Student: What is the target, and how does the starting design sit on it?

The target is a ricin-type beta-trefoil lectin domain protein from Streptomyces luteireticuli: MKLSMAAKTAATIGVTVLAATGLSATSASAATASVTIVKMGAYKCIDVPGSNAYRGAPVTFHDCNKTDAQKWQLDNSTGELKNADGTMCIDAPGNNFQNGAHLQMWDCNGGKNQKWAWSSGQIVSQQKAANGKNMCWDALDGRTDNGTPVGLWECGPAPVAFSNQDFGMSLR

The starting design is an 81-residue minibinder: MVEEELLEKIKSNPGLRKLAEKFGFDPDKIDDAEELAYLRMDLGRAVGIPEEVAENPEEFKRFVEEHPDELNEKAEEYLNQ

Predicted complex (target, then binder):
């Protein structure tokens, strides 16, 4: 019963909304995929406003529009998410994880606060909070209006359907 | 095409149409399979269609065709909670 992972990245799953790589097993480049990330239940995409990635630029919800502002390069081997031209990484403030932090673009530096994992519809930071809890992408206060920052919050329990932490990912 | 036929079934079911709009879709403007796949998943979760059915456009279309009144009622129940 696990085709349900169509919007999920975990492990070695196929597909529809989830990436199978379109490259059919090129062994060297199979680890990187171009993806769109969607907030489930609201059909909003994860966006860098104006395609303008700079140090500290916001990562926001926006109407899905198929522009480069909404394309992300997922490195399956490291968990990094880079903007469309590969110049910047999605970053959570690295020196203090806490509920309500906002995601941002930052120079890619290999830190765990720039590395993500997909688990059961949630996008989980590879960095744990100071109290040892997992931190997830979150639509803070349930808000997804255009320009609203994507936040961080302690990961809630599964099932996550329609929760503030329910995200889908599809190969582009 | 299965996707075009499915979209017409959703648009002609009043409850499913309203629910699509609640989830941020404009049913009259959907023109790609990826957007429709997200719509199927959101609708299925709301009205209780199994995820494995919602992931398959042909199975989802068949389910909507076979249960139009039940799905309309379940969609209205979701909208009224």
């Amino acid at each position: 019963m696990k085709l349900s992972m169509a919007a999920k990245t975990a492990a070695t799953i196929g597909v529809t909304v989830l990436a199978a790589t379109g490259l059919s097993a090129t062994s060297a480049s199979a680890a990187t995929a171009s993806v769109t990330i969607v907030k489930m239940g609201a059909y909003k995409c994860i966006d860098v406003p104006g395609s303008n990635a700079y140090r500290g630029a916001p990562v926001t919800f926006h109407d899905c529009n198929k522009t480069d502002a909404q394309k992300w390069q997922l490195d399956n081997s490291t968990g990094e998410l880079k903007n469309a031209d590969g110049t910047m990484c999605i970053d959570a403030p690295g020196n203090n994880f806490q509920n309500g932090a906002h995601l941002q673009m930052w120079d890619c530096n290999g830190g765990k606060n720039q590395k993500w994992a997909w688990s059961s519809g949630q996008i989980v930071s590879q960095q744990k909070a100071a109290n040892g809890k997992n931190m997830c992408w979150d639509a803070l206060d349930g808000r997804t209006d255009n320009g609203t920052p994507v936040g961080l919050w302690e990961c809630g329990p599964a099932p996550v359907a329609f929760s503030n932490q329910d995200f889908g990912m599809s190969l582009r | 095409m299965v996707e075009e036929e499915l979209l017409e079934k959703i648009k002609s079911n009043p409850g499913l149409r309203k629910l699509a709009e609640k989830f941020g879709f404009d049913p009259d403007k959907i023109d790609d399979a990826e957007e429709l796949a997200y719509l199927r998943m959101d609708l299925g979760r709301a009205v209780g269609i199994p995820e494995e059915v919602a992931e398959n456009p042909e199975e989802f279309k068949r389910f909507v065709e076979e249960h139009p009144d039940e799905l309309n009622e379940k969609a209205e129940e979701y909208l009224n909670q």

Tutor: Every structure and every gain or loss here is a computational estimate, not a measurement. The binder docks mainly through helix 3. Its Tyr38 lies against target Val38, Met40, Tyr43 and Ser170, while its Phe23, Asp42, Arg45 and Ala46 surround target Phe162. Binder Asp32, Glu34 and Arg45 form salt bridges with target Lys66, Arg172 and Asp166, respectively. This is our first baseline.

Student: What does Glu34→Ser/Tyr38→Gln do?

Tutor: The predicted effect is strongly negative, with no reliable docking. Serine cannot replace Glu34's salt bridge, and glutamine lacks the ring that covered target Val38, Met40 and Tyr43. Either loss could be responsible.

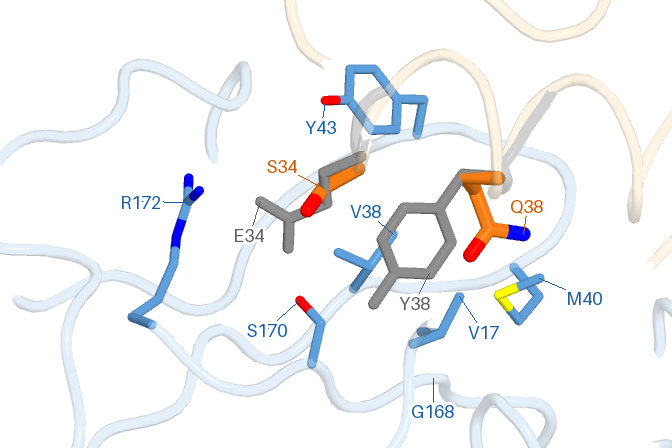
Tyr38→Gln/Glu34→Ser overlaid on the earlier pose near target Val38, Met40, Tyr43, Ser170 and Arg172, with old side chains gray, new ones orange and target residues blue. Throughout, dashed lines are the polar contacts of just the one model drawn; a bond that most other predictions lack is treated as absent in the text.

Student: And Asp32→Glu/Ala46→Phe?

Tutor: Strongly negative too, and the predicted placement becomes uncertain. Glutamate keeps the charge that paired with target Lys66, so I suspect crowding where little Ala46 met target Phe162, though neither substitution is isolated.

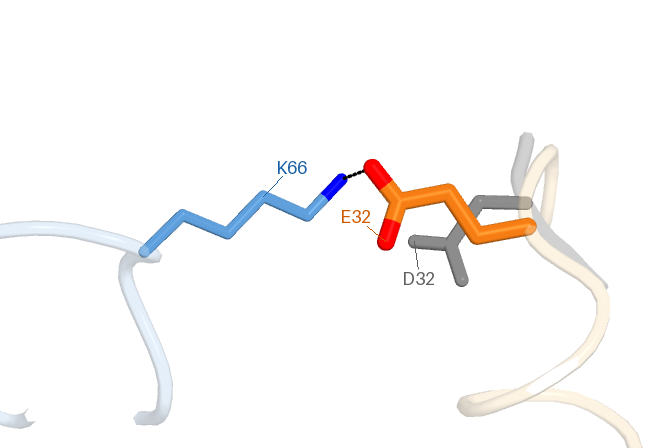
Asp32→Glu with target Lys66.

Student: How about Phe23→Ile/Glu55→Ser/Tyr78→Phe?

Tutor: The predicted effect is negative. Ile23 still meets target Gly41 and Phe162, position 55 loses a marginal contact, and Phe78 settles against target Ala161 and Phe162. But the binder shifts, pulling its Tyr38 off target Val38 and Met40, which may outweigh the new packing.

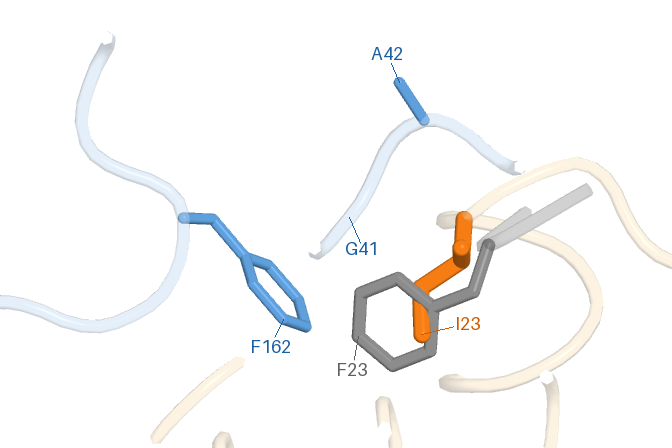
Phe23→Ile with target Gly41, Ala42 and Phe162.

Student: What about Phe25→Trp/Glu34→Lys?

Tutor: This has a large negative predicted effect, leaving no dependable pose. Lysine puts positive charge where Glu34 paired with target Arg172, and tryptophan may overfill the loop position where Phe25 touched target Tyr43.

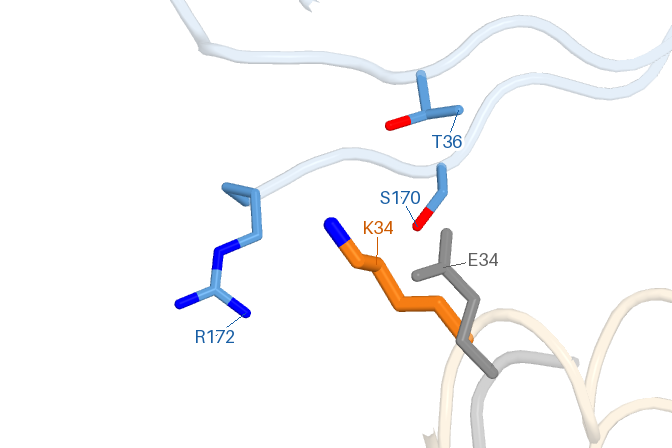
Glu34→Lys with target Thr36, Ser170 and Arg172.

Student: And Phe23→Ala/Tyr38→Phe?

Tutor: The prediction is negative. Ala23 makes backbone hydrogen bonds with target Ala42 and Tyr43. Phe38 gives up the hydrogen bond to target Ser170 but adds packing on Gly168 and Met169. The pose moves and binder Arg45 leaves target Phe162, though the contacts do not clearly explain the decline.

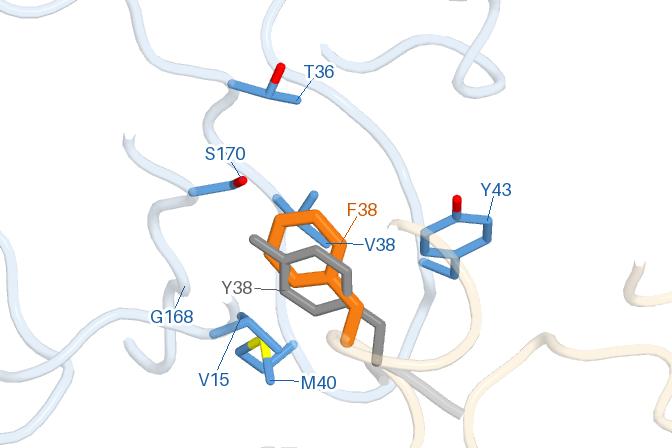
Tyr38→Phe with target Val38, Met40, Tyr43, Gly168 and Ser170.

Student: What happens with Ala46→Val/Glu51→Ala?

Tutor: The predicted effect is sharply negative. Val46 still touches target Phe162, and Glu51 had only grazed target Ser4. The binder shifts, its Glu34 gaining a salt bridge to target Lys66. Branched valine may fit poorly in this helical position, but that is inference.

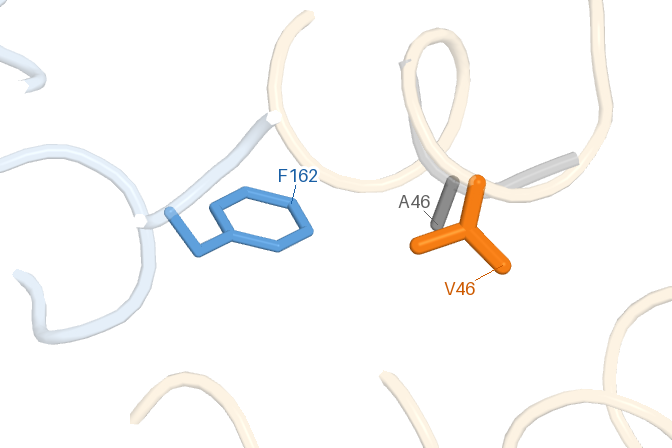
Ala46→Val beside target Phe162, with the old binder overlaid on the new pose.

Student: And Tyr38→Phe/Arg45→Lys?

Tutor: Here the predicted effect is positive, and both enter the baseline. Phe38 again extends its packing to target Gly168 and Met169, suggesting this largely nonpolar patch can do without the hydroxyl. Lys45 leaves target Ala161 but keeps Phe162 and the Asp166 salt bridge. Since Phe38 also appeared in a losing variant, its accompanying substitution matters.

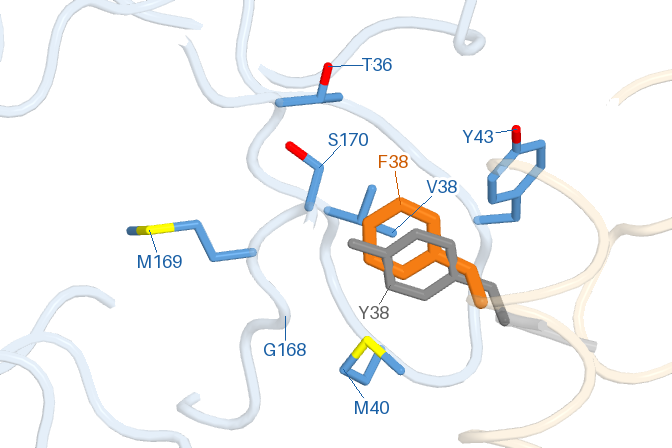
Tyr38→Phe with target Val38, Met40, Tyr43, Gly168, Met169 and Ser170.

Student: What does Ala33→Leu/Tyr78→Met bring?

Tutor: A negative predicted effect. Position 33 makes no lasting contact either way, and Met78, in helix 6, touches target Phe162 as tyrosine did. The pose shifts, but the contacts offer no clear cause.

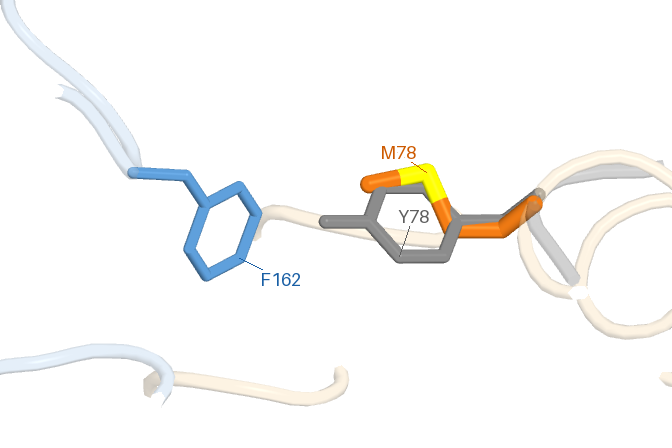
Tyr78→Met beside target Phe162, with the old binder overlaid on the new pose.

Student: How does Phe23→Ala/Glu35→Pro/Ala37→Arg fare?

Tutor: Its predicted effect is positive, making it the baseline. Ala23 adds a backbone hydrogen bond with target Ala42 to the one with Tyr43, perhaps because a small side chain allows a closer approach. Pro35 keeps glutamate's contact with target Tyr43, and Arg37 reaches the backbone of target Met169, where alanine had no stable contact. As the pose adjusts, binder Leu19 and Lys22 meet target Phe162, while binder Asp42 leaves it and comes near the like-charged target Asp166. No single substitution can take the credit.

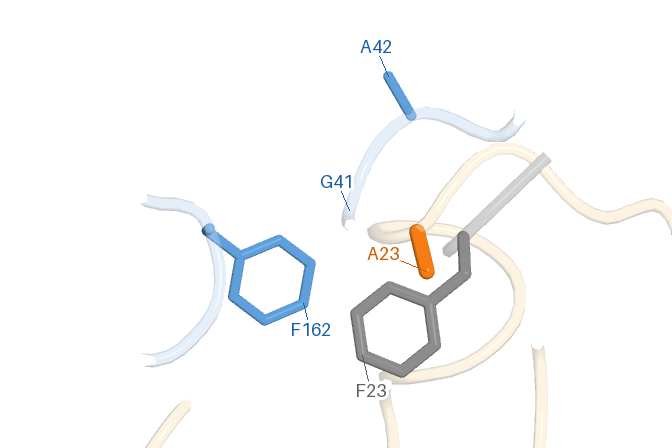
Phe23→Ala with target Gly41, Ala42 and Phe162.

Student: And Phe25→Asp/Glu34→Tyr?

Tutor: The predicted effect is heavily negative, without a trustworthy pose. Aspartate replaces the ring against target Tyr43 with a charge, plausibly a poor trade. Glu34 by now only brushes target Thr36, Lys66 and Ser170, but tyrosine may not fit there.

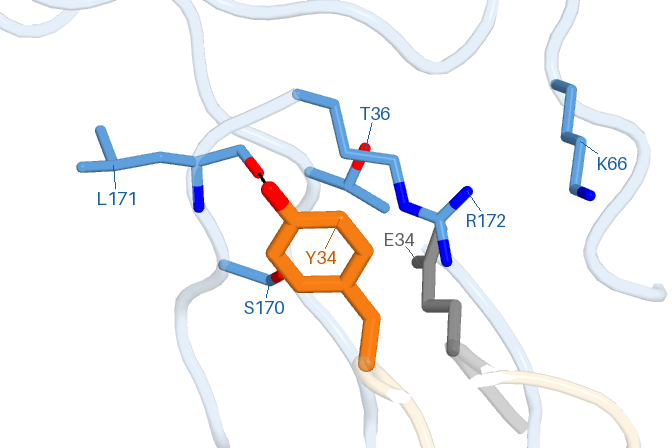
Glu34→Tyr with target Thr36, Lys66, Ser170 and Arg172.

Student: What about Gly24→Ala/Glu34→Trp?

Tutor: Again the prediction is strongly negative, and docking is unresolved. Both old residues touched the target only lightly. Gly24 may permit a loop shape beside target Ala42 and Tyr43 that alanine resists, or tryptophan may be too bulky.

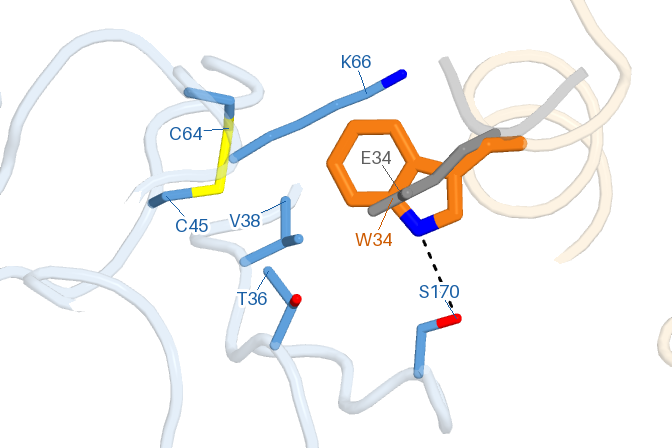
Glu34→Trp with target Thr36, Val38, Lys66 and Ser170.

Student: And Asp42→Ser/Ala46→Tyr?

Tutor: The predicted effect is large and negative, with no credible placement. Serine removes the like-charge pairing with target Asp166, but risks Asp42's hydrogen bond to the target Gly41 backbone. Tyr46 also brings bulk beside target Ala161 and Phe162, and every enlargement of Ala46 so far has accompanied a steep decline.

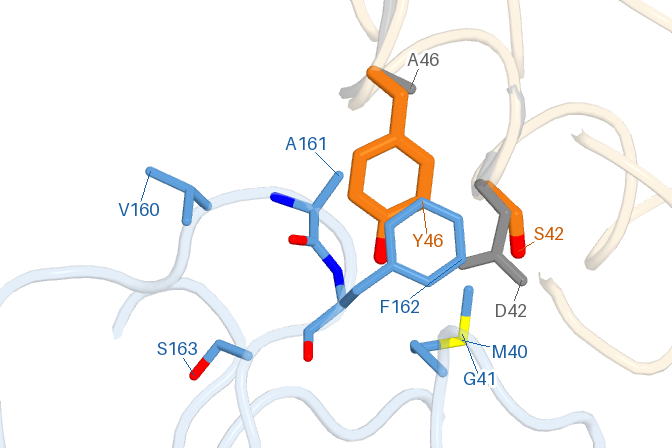
Ala46→Tyr/Asp42→Ser overlaid on the earlier pose near target Met40, Gly41, Ala161 and Phe162.

Student: What comes of Val47→Thr/Tyr78→Phe?

Tutor: A positive predicted effect, so both are kept. Position 47 has no persistent target contact before or after. Phe78 loses tyrosine's hydrogen bond to the target Ala161 backbone but still packs against Ala161 and Phe162, and binder Asp42 regains Phe162. That hydrogen bond looks dispensable, though the source of the gain is unclear.

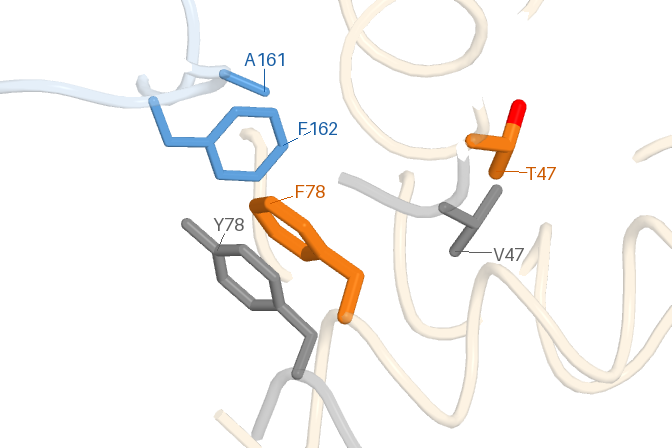
Tyr78→Phe/Val47→Thr with target Ala161 and Phe162.

Student: And Ala23→Ile/Asp32→Leu/Arg37→Leu?

Tutor: The predicted effect is severely negative, and no convincing pose remains. Leucines can make neither Asp32's salt bridge to target Lys66 nor Arg37's hydrogen bond to target Met169. Isoleucine may also disturb the backbone pairing at position 23.

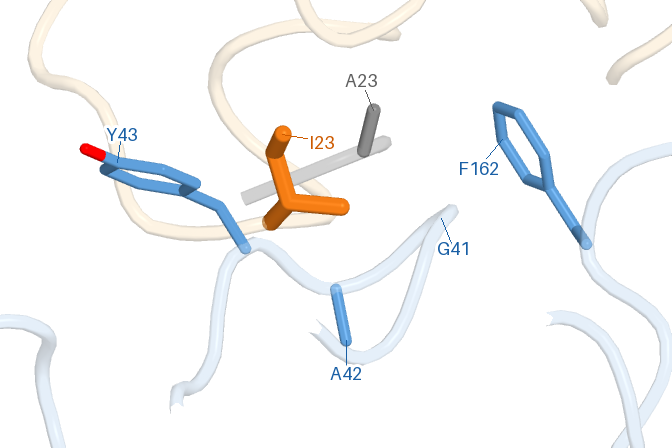
Ala23→Ile overlaid on the earlier pose near target Gly41, Ala42, Tyr43 and Phe162.

Student: How about Phe38→Ile/Asp42→Tyr/Phe78→Val?

Tutor: It is strongly negative in the prediction, with the binder's position uncertain. Isoleucine probably covers less of the patch around target Met40, tyrosine may crowd target Gly41, and valine has less reach toward target Phe162.

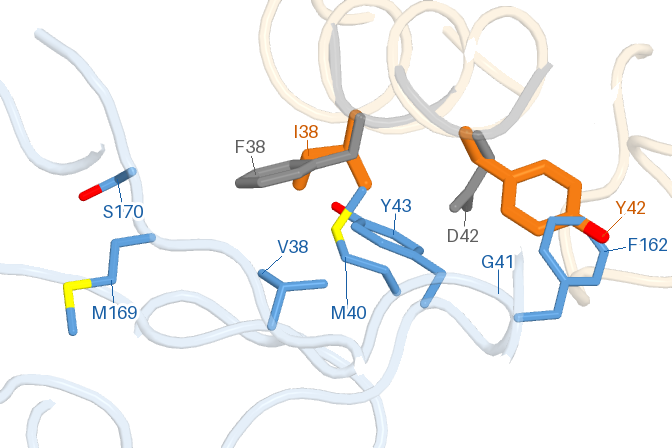
Phe38→Ile/Asp42→Tyr overlaid on the earlier pose near target Val38, Met40, Gly41, Tyr43 and Phe162.

Student: And Leu19→Val/Phe78→Gln?

Tutor: The predicted effect is positive, and both join the baseline. Val19 only skims target Phe162, where leucine packed. Gln78 keeps Phe162 but leaves target Ala161, and binder Asp42 also loses Phe162. These reduced contacts do not explain the improvement.

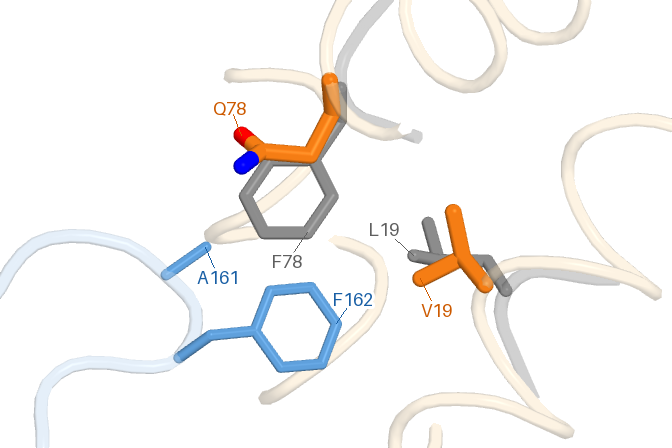
Phe78→Gln/Leu19→Val with target Ala161 and Phe162.

Student: Which design comes out best overall?

Tutor: That one, with a confidently modelled interface and a large predicted gain over the start. It carries Leu19→Val/Phe23→Ala/Glu35→Pro/Ala37→Arg/Tyr38→Phe/Arg45→Lys/Val47→Thr/Tyr78→Gln.

Its sequence is: MVEEELLEKIKSNPGLRKVAEKAGFDPDKIDDAEPLRFLRMDLGKATGIPEEVAENPEEFKRFVEEHPDELNEKAEEQLNQ

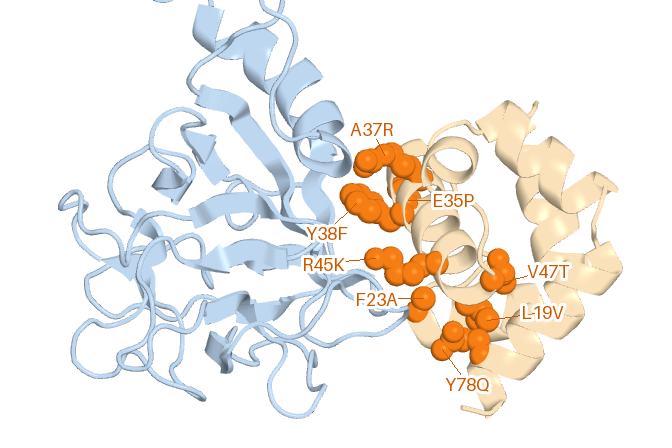
The whole final complex, with the target pale blue, the binder pale orange and side chains that differ from the start as orange spheres.

Student: So what does this target want from a binder?

Tutor: The predictions favor an aromatic ring at binder position 38, over target Val38, Met40, Tyr43 and Gly168 to Ser170, with binder Phe25 and Pro35 also against Tyr43. In the best design, small Ala23 pairs its backbone with target Ala42 and Tyr43, and binder Lys22, Ala23 and Gln78 surround target Phe162, so position 78 need not be aromatic.

Polar contacts complete the favored interface: binder Asp32 with target Lys66, binder Lys45 with target Asp166, and binder Arg37 and Asp42 with the backbones of target Met169 and Gly41.

The predictions disfavor enlarging binder Ala46, removing the ring at 25 or 38, and replacing Glu34, even though it ends up at the margin. Every substitution came with others, so these are patterns across variants rather than isolated effects.